# A nanobody on the helical face of a RelE/ParE toxin

The starting design was a 126-residue nanobody whose CDR2 and CDR3 loops lay against a mostly helical surface of its target, a type II toxin-antitoxin system RelE/ParE family toxin from Atopobiaceae.

Target sequence: MELVWSPVAVDELNAGADCIESELASPMAARRLVDSVVEKAQLFADALGAGMALRTLNGVDTGYRYMLSGNWMVFLKRYNGRALVVRVLCAKSDYMKTLFGEASG

Starting nanobody: QVQLQESGGGLVMTGGSLRLSCAVSGRTSDTYIVAWFRQAPGKEREFVSGMSLLINFPYSADSVKDRFTISRDKTKNTVYLQMNSLKPEDTAVYYCAALVRRHRLRSTKPSDYDYWGQGTQVTVSS

Folding the sequences together gives this model.
């Protein structure tokens, strides 16, 4: 199916690659991150079973799927015959808060 | 070692349309972005629209996003800029540029771009 990227996800991947390039002094590591994330997203679009279900602590399916690329999580969903890359976030970040906002307690 | 050739410029009346083409040749497999910039006399070069080739993602400056659409033809290695509802302030030399060295998915900074075409004149008359 067609793969579509949200503008926010594009910026997040761009920033992640910049961070790796700057902090590790490694343009090659930044290239590997970008290529890996794009590859995983394309796999999600090409294979209906790809990606892990993102669930709440109570086990409720959020409707999001995710894929891993090193320390980065690629959050995706399928809608109306298209695959959408929604966010690209560090796995150590509070990504549930970022995706859904602060929990109301 | 990327070459860029712009075409499709010309004279058009206010409210008219033009489609610019940027033919990309050379080592195109390493090209991450193809973008359009423009420069009016006495002004600095400014970003217009870009296409992230790696993820097929178009983006445009706020000033033109409602009127200009960037697209690509993968089989011809060509990027197009469809310009609608043209205004006299759109008059400029339009340059195609390619970013190949950095793994950046989008950029609006001229300094990030490695290869530049010679430009094509767009003139919008009253």
């Amino acid at each position: 199916m067609e793969l579509v990227w949200s503008p926010v996800a594009v910026d997040e991947l761009n920033a992640g690659a910049d961070c790796i390039e700057s902090e590790l002094a490694s343009p090659m590591a930044a290239r590997r991150l970008v290529d890996s994330v794009v590859e995983k997203a394309q796999l999600f679009a090409d294979a209906l079973g790809a990606g892990m279900a993102l669930r709440t602590l109570n086990g409720v399916d959020t409707g999001y799927r995710y894929m891993l690329s090193g320390n980065w999580m690629v959050f995706l969903k399928r809608y109306n015959g298209r695959a959408l890359v929604v966010r690209v976030l560090c796995a150590k970040s509070d990504y549930m808060k970022t995706l859904f906002g602060e929990a109301s307690g | 070692q990327v070459q860029l050739q712009e075409s499709g410029g010309g004279l058009v009346m206010t409210g008219g349309s033009l489609r610019l083409s940027c033919a990309v040749s050379g080592r195109t497999s390493d090209t991450y972005i193809v973008a359009w910039f423009r420069q009016a006399p006495g002004k600095e070069r400014e970003f217009v629209s870009g296409m992230s080739l790696l993820i097929n993602f178009p983006y445009s400056a706020d000033s033109v996003k409602d009127r200009f659409t960037i697209s690509r033809d993968k089989t011809k290695n060509t990027v197009y800029l469809q310009m609608n509802s043209l205004k006299p302030e759109d008059t400029a030399v339009y340059y195609c540029a390619a970013l190949v060295r950095r793994h950046r998915l989008r950029s609006t900074k001229p300094s990030d771009y490695d290869y530049w075409g010679q430009g094509t004149q767009v003139t919008v008359s009253s």

Numbering runs sequentially along each chain, with no antibody scheme. In CDR2, L54, I55 and F57 covered a hydrophobic patch formed by target W5, P7, V10 and V38. In CDR3, L105 sat against target V10, L13 and V34, while R102, R104 and R106 formed salt bridges with target E21, D18 and D11, respectively. All structures here, and every gain, loss or tie, are computational estimates rather than measurements.

## Around the three loops

Round 1 tried R104K, at the CDR3 arginine paired with target D18. Predicted binding was essentially unchanged, so the starting design remained the running best. Lysine made the same salt bridge, suggesting that either positive side chain could serve there.

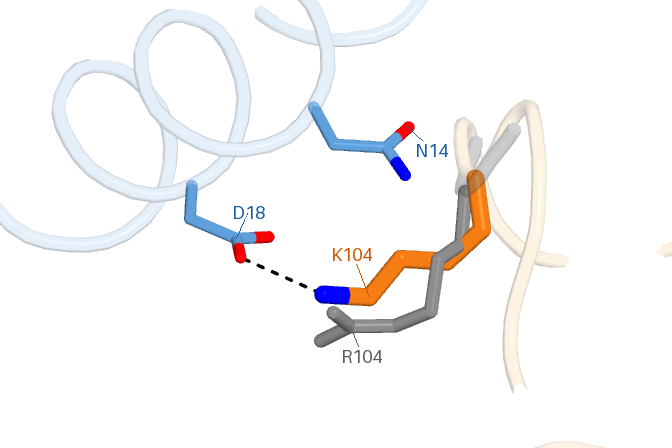
R104K beside target N14 and D18, with the old side chain in gray, the new one in orange and target residues in blue. In every panel, a dashed line is a polar contact in that particular model; the text goes by what most predictions agree on, which may be fewer bonds.

Round 2 made Y32M in CDR1, where tyrosine grazed target R31 and D35. This was predicted to boost binding and became the running best. Methionine only brushed R31, and binder R106 lost its packing against target V10, so the contacts did not explain the gain.

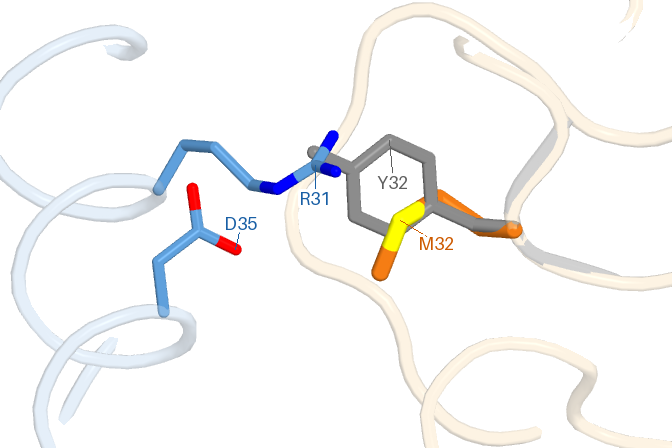
Y32M with target R31 and D35.

Round 3, F57R, replaced the CDR2 ring resting on target W5, P7 and V10. The variant was predicted to bind far worse and was dropped. Arginine still touched P7 and hydrogen-bonded to the W5 backbone, but a charged group was probably poor cover for this nonpolar patch.

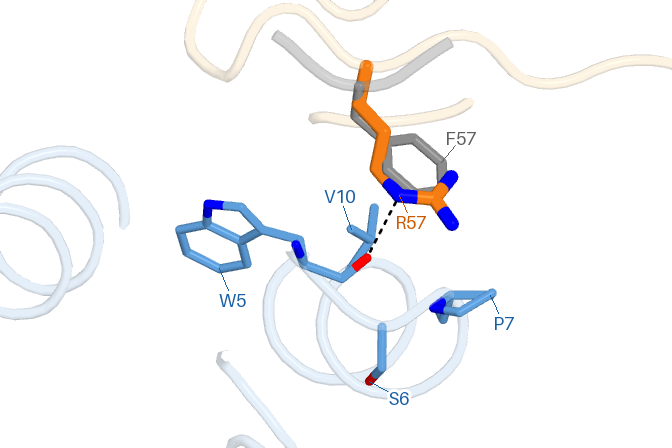
F57R with target W5, S6, P7 and V10.

Round 4 combined H103D and S111E in CDR3. The histidine then lay against target E21 and A30, hydrogen-bonding to E21, while the serine had no lasting contact. Predicted binding held about level, and neither replacement was kept. D103 packed against target A17 and A30, close to the like charges of D18 and E21, and E111 stayed clear. A new salt bridge from binder R101 to target D18 may have offset the repulsion.

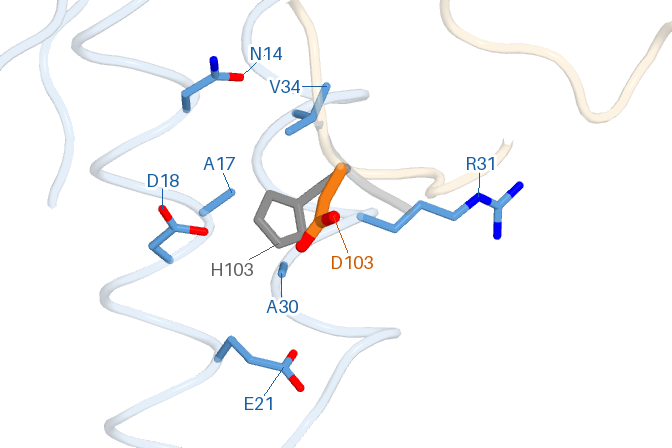
H103D among target residues including A17, D18, E21 and A30.

Round 5 paired D30N in CDR1 with L54G in CDR2. The aspartate had skimmed target R31, and the leucine had leaned on target V38. This design was predicted to bind better, and both replacements joined Y32M in the running best. Neither new residue held a target contact, but binder R104 gained a hydrogen bond to the target A17 backbone, and L105 took over from F57 against target W5. CDR3 may have settled more snugly, though neither replacement could be credited alone.

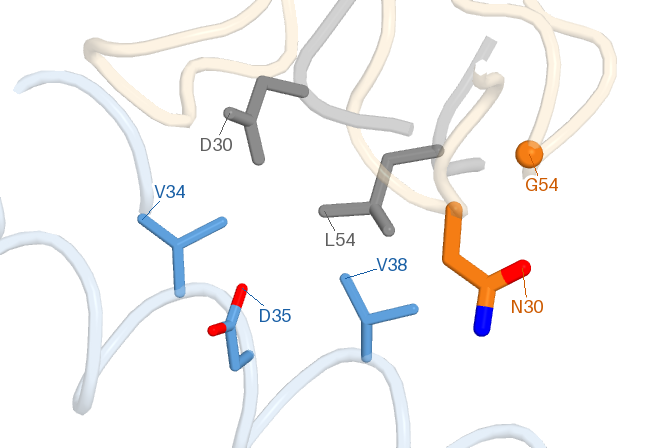
L54G and D30N with target V34, D35 and V38.

## CDR3 and its surroundings

Round 6 introduced V100P at a CDR3 position with no stable hold on the target. It was predicted to diminish binding sharply and was discarded. Proline made no contact either, but binder R102 lost its salt bridges to target D18 and E21, and H103 its hydrogen bond to target D35. Proline's constrained backbone may have reshaped the loop.

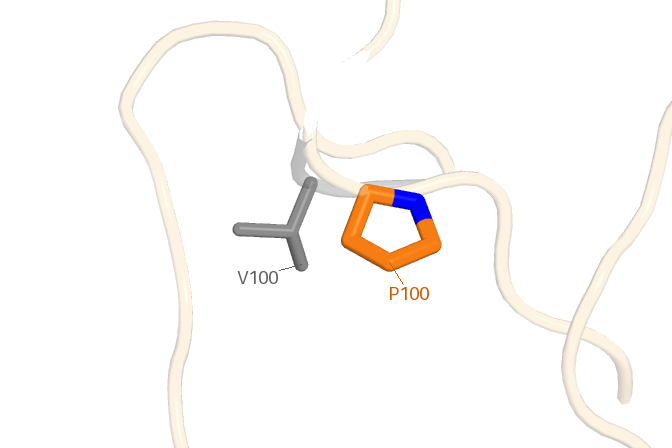
V100P, with no target residue near enough to draw.

Round 7 tested R104F with R106Y. R104 had bridged to target D18 and E21, lain along N14 and A17, and bonded to the A17 backbone. R106 had paired with target D11 and made a backbone hydrogen bond to N14. The combination was predicted to bind far worse, so both arginines stayed. F104 only grazed N14 and D18, while Y106 packed against V10 and D11 and hydrogen-bonded to D11. Neutral rings apparently could not make up for the salt bridges.

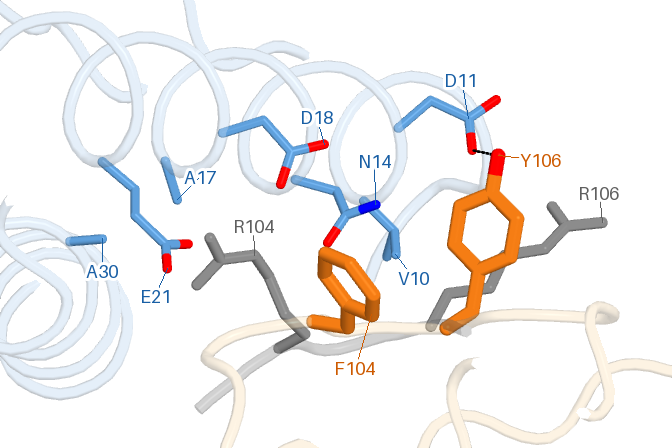
R104F and R106Y with target residues including V10, D11, N14, D18 and E21.

In round 8, P58T changed a CDR2 residue without regular target contact, and H103D replaced the histidine that now rested on target R31 and bonded to D35. The pair was predicted to diminish binding and was set aside. T58 remained unengaged, D103 sat against target A30 near E21, and binder R102 lost both salt bridges. Repulsion from E21 was a plausible contributor.

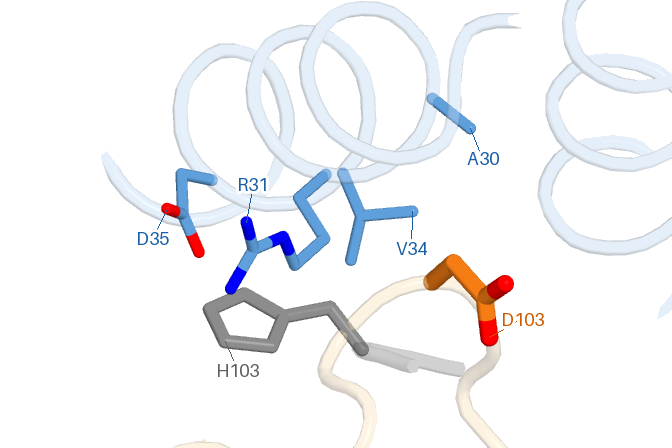
H103D with target A30, R31, V34 and D35.

## The CDR1 edge and the charged center

Round 9 brought T31D, where the CDR1 threonine lightly touched target V34 and D35, and T108D, at a noncontacting CDR3 position. Predicted to bind worse, the variant was not kept. Binder D31 lay near the like charge of target D35, D108 made no contact, and the links from R102 and H103 to target acids disappeared. Added negative charge may have unsettled this edge.

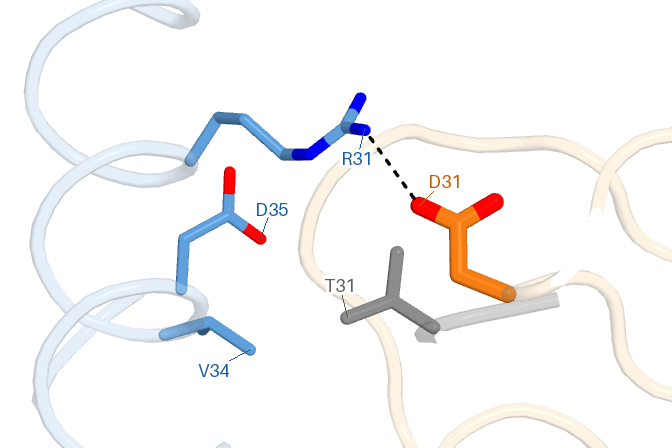
T31D with target R31, V34 and D35.

Round 10 made I33N in CDR1 and D112E in CDR3, neither at a site of sustained contact. Together they were predicted to diminish binding greatly and were rejected. The new residues also stayed off the target, yet binder H103 lost its bond to target D35, and R104 its hold on target A17. An indirect effect on loop support was possible, but the cause was unclear.

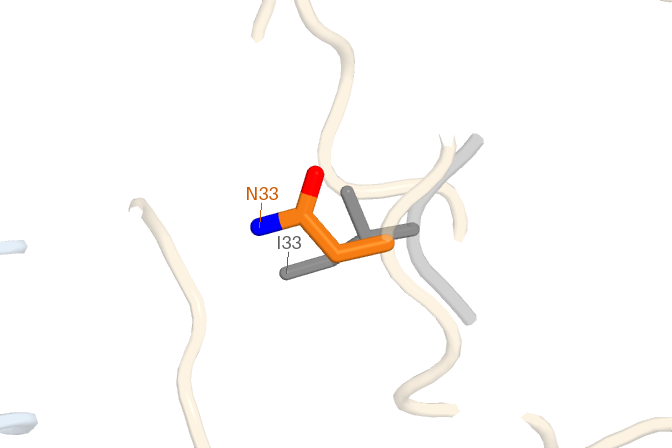
I33N, with no target residue within drawing range.

Round 11 combined N30D, a reversion at a noncontacting position, with H103D, removing the histidine that met target R31 and D35. This design was predicted to bind worse, and the running best stood. D30 found no partner, while D103 again lay on target A30 near E21 and binder R102 lost its bridges, consistent with charge repulsion.

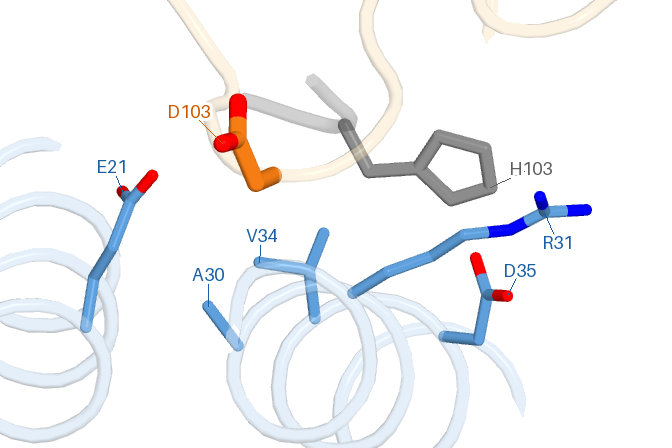
H103D with target E21, A30, R31, V34 and D35.

Round 12 made R104L alone, at the arginine spanning target N14, A17, D18 and E21. It was predicted to diminish binding severely and was dropped. Leucine kept only the N14 packing. Hydrogen bonds gained elsewhere with target R31 apparently did not repay the lost charge pairing.

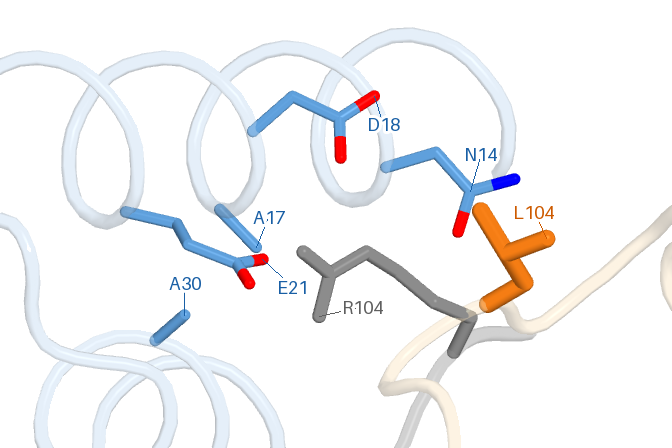
R104L with target N14, A17, D18 and E21.

Round 13 isolated T31D, at the threonine that brushed target V34 and D35. The variant was predicted to bind worse, so threonine stayed. The aspartate gained a salt bridge to target R31 but also sat near D35, and binder R102 lost its bridges. The acidic neighbor probably cost more than the basic one offered.

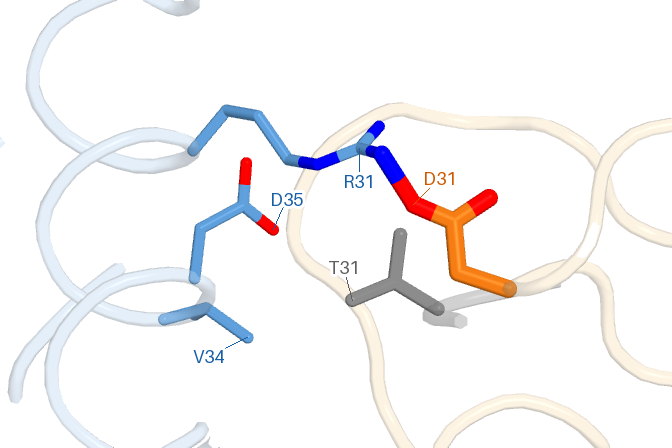
T31D beside target R31, V34 and D35.

## Along CDR3

Round 14 coupled R102S with R106W, replacing the arginine paired with target D18 and E21 and the one paired with D11. The result was predicted to bind far worse and was discarded. S102 made a backbone hydrogen bond to target R31, and W106 packed against and hydrogen-bonded to D11. Losing salt bridges likely hurt, though each position's share was unknown.

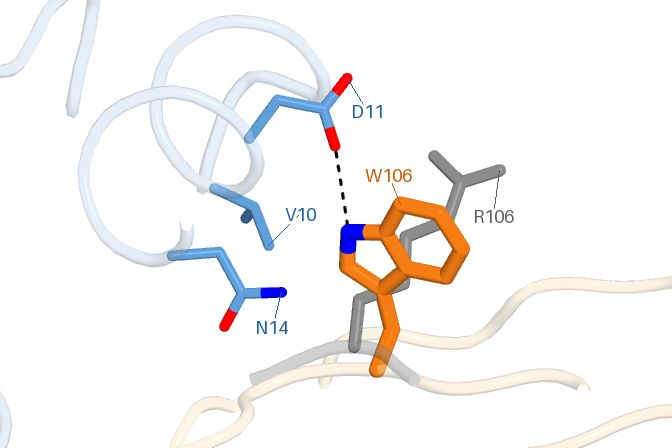
R106W with target V10, D11 and N14.

Round 15 tested H103D by itself, at the contact with target R31 and D35. It was predicted to diminish binding strongly and was not kept. Aspartate packed against target A30 and R31 but approached E21, and binder R102 switched from target D18 and E21 to D35. An acid here seemed to disturb the charge network, although the tie in round 4 suggested that the cost depended on the rest of the sequence.

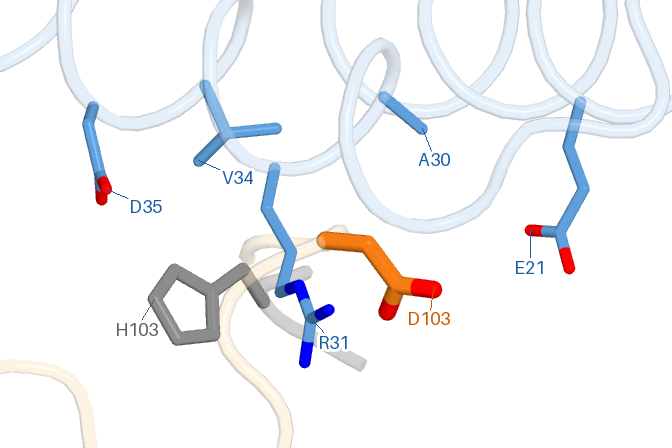
H103D near target E21, A30, R31 and D35.

Round 16 tried S111E alone, at a serine that did not engage the target. Predicted binding was about the same, leaving the running best unchanged. Glutamate also formed no lasting contact, which probably made its charge tolerable.

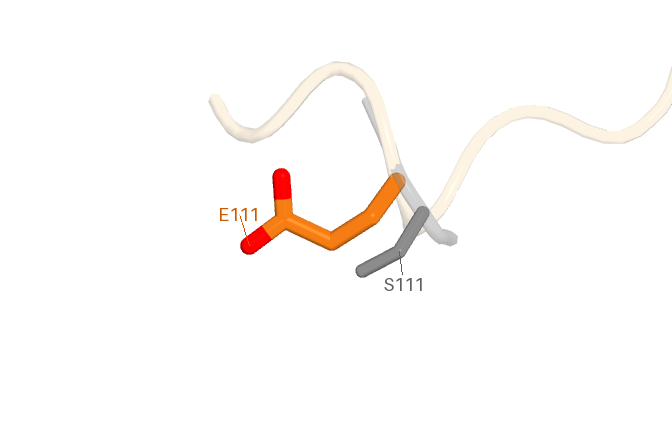
S111E, with no target residue close enough to show.

Round 17 made R104W, at the arginine that lay along target N14 and A17 and reached D18 and E21. This variant was predicted to bind worse and was passed over. Tryptophan hydrogen-bonded to D18 but could form no salt bridge. That polar contact may explain why its penalty was milder than leucine's.

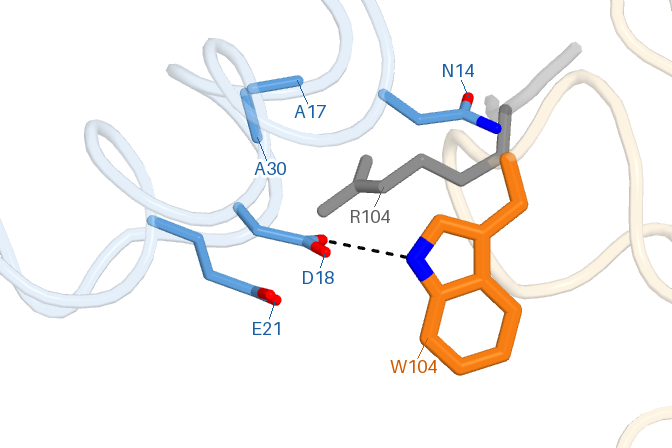
R104W with target N14, A17, D18 and E21.

## What this surface wants

The overall best came from round 5. It carried D30N, Y32M and L54G and was predicted to bind far better than the start, with a confidently modelled interface.

Final nanobody: QVQLQESGGGLVMTGGSLRLSCAVSGRTSNTMIVAWFRQAPGKEREFVSGMSLGINFPYSADSVKDRFTISRDKTKNTVYLQMNSLKPEDTAVYYCAALVRRHRLRSTKPSDYDYWGQGTQVTVSS

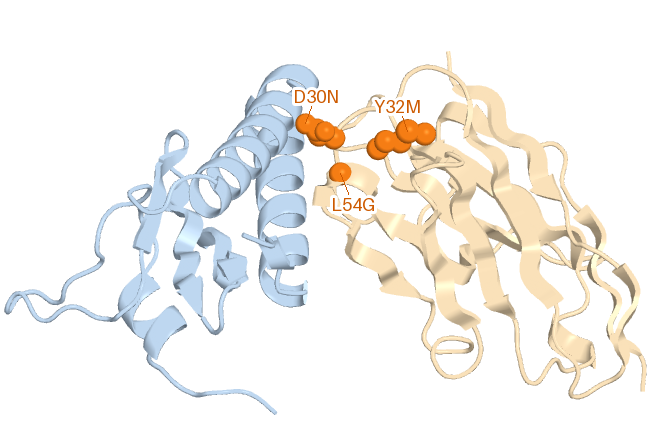
The final complex, with the target in pale blue, the binder in pale orange and side chains that differ from the start as orange spheres.

The predictions favored nonpolar side chains at binder I55, F57 and L105, together covering target W5, P7, V10, L13, V34 and V38. Of these, only F57 was varied, and arginine there was costly. Against the target's acids they favored positive charge, with R102 and R104 facing D18 and E21, and R106 facing D11. The evidence was clearest at 104, where lysine tied in the starting design and neutral replacements lost ground. At 103 they favored histidine, resting on target R31 and bonding to D35.

The predictions argued against acids at binder positions 31 and 103, proline at 100, and I33N together with D112E. The predicted gains came from CDR1 and CDR2 replacements that ended up with little or no target contact and left the CDR3 sequence intact.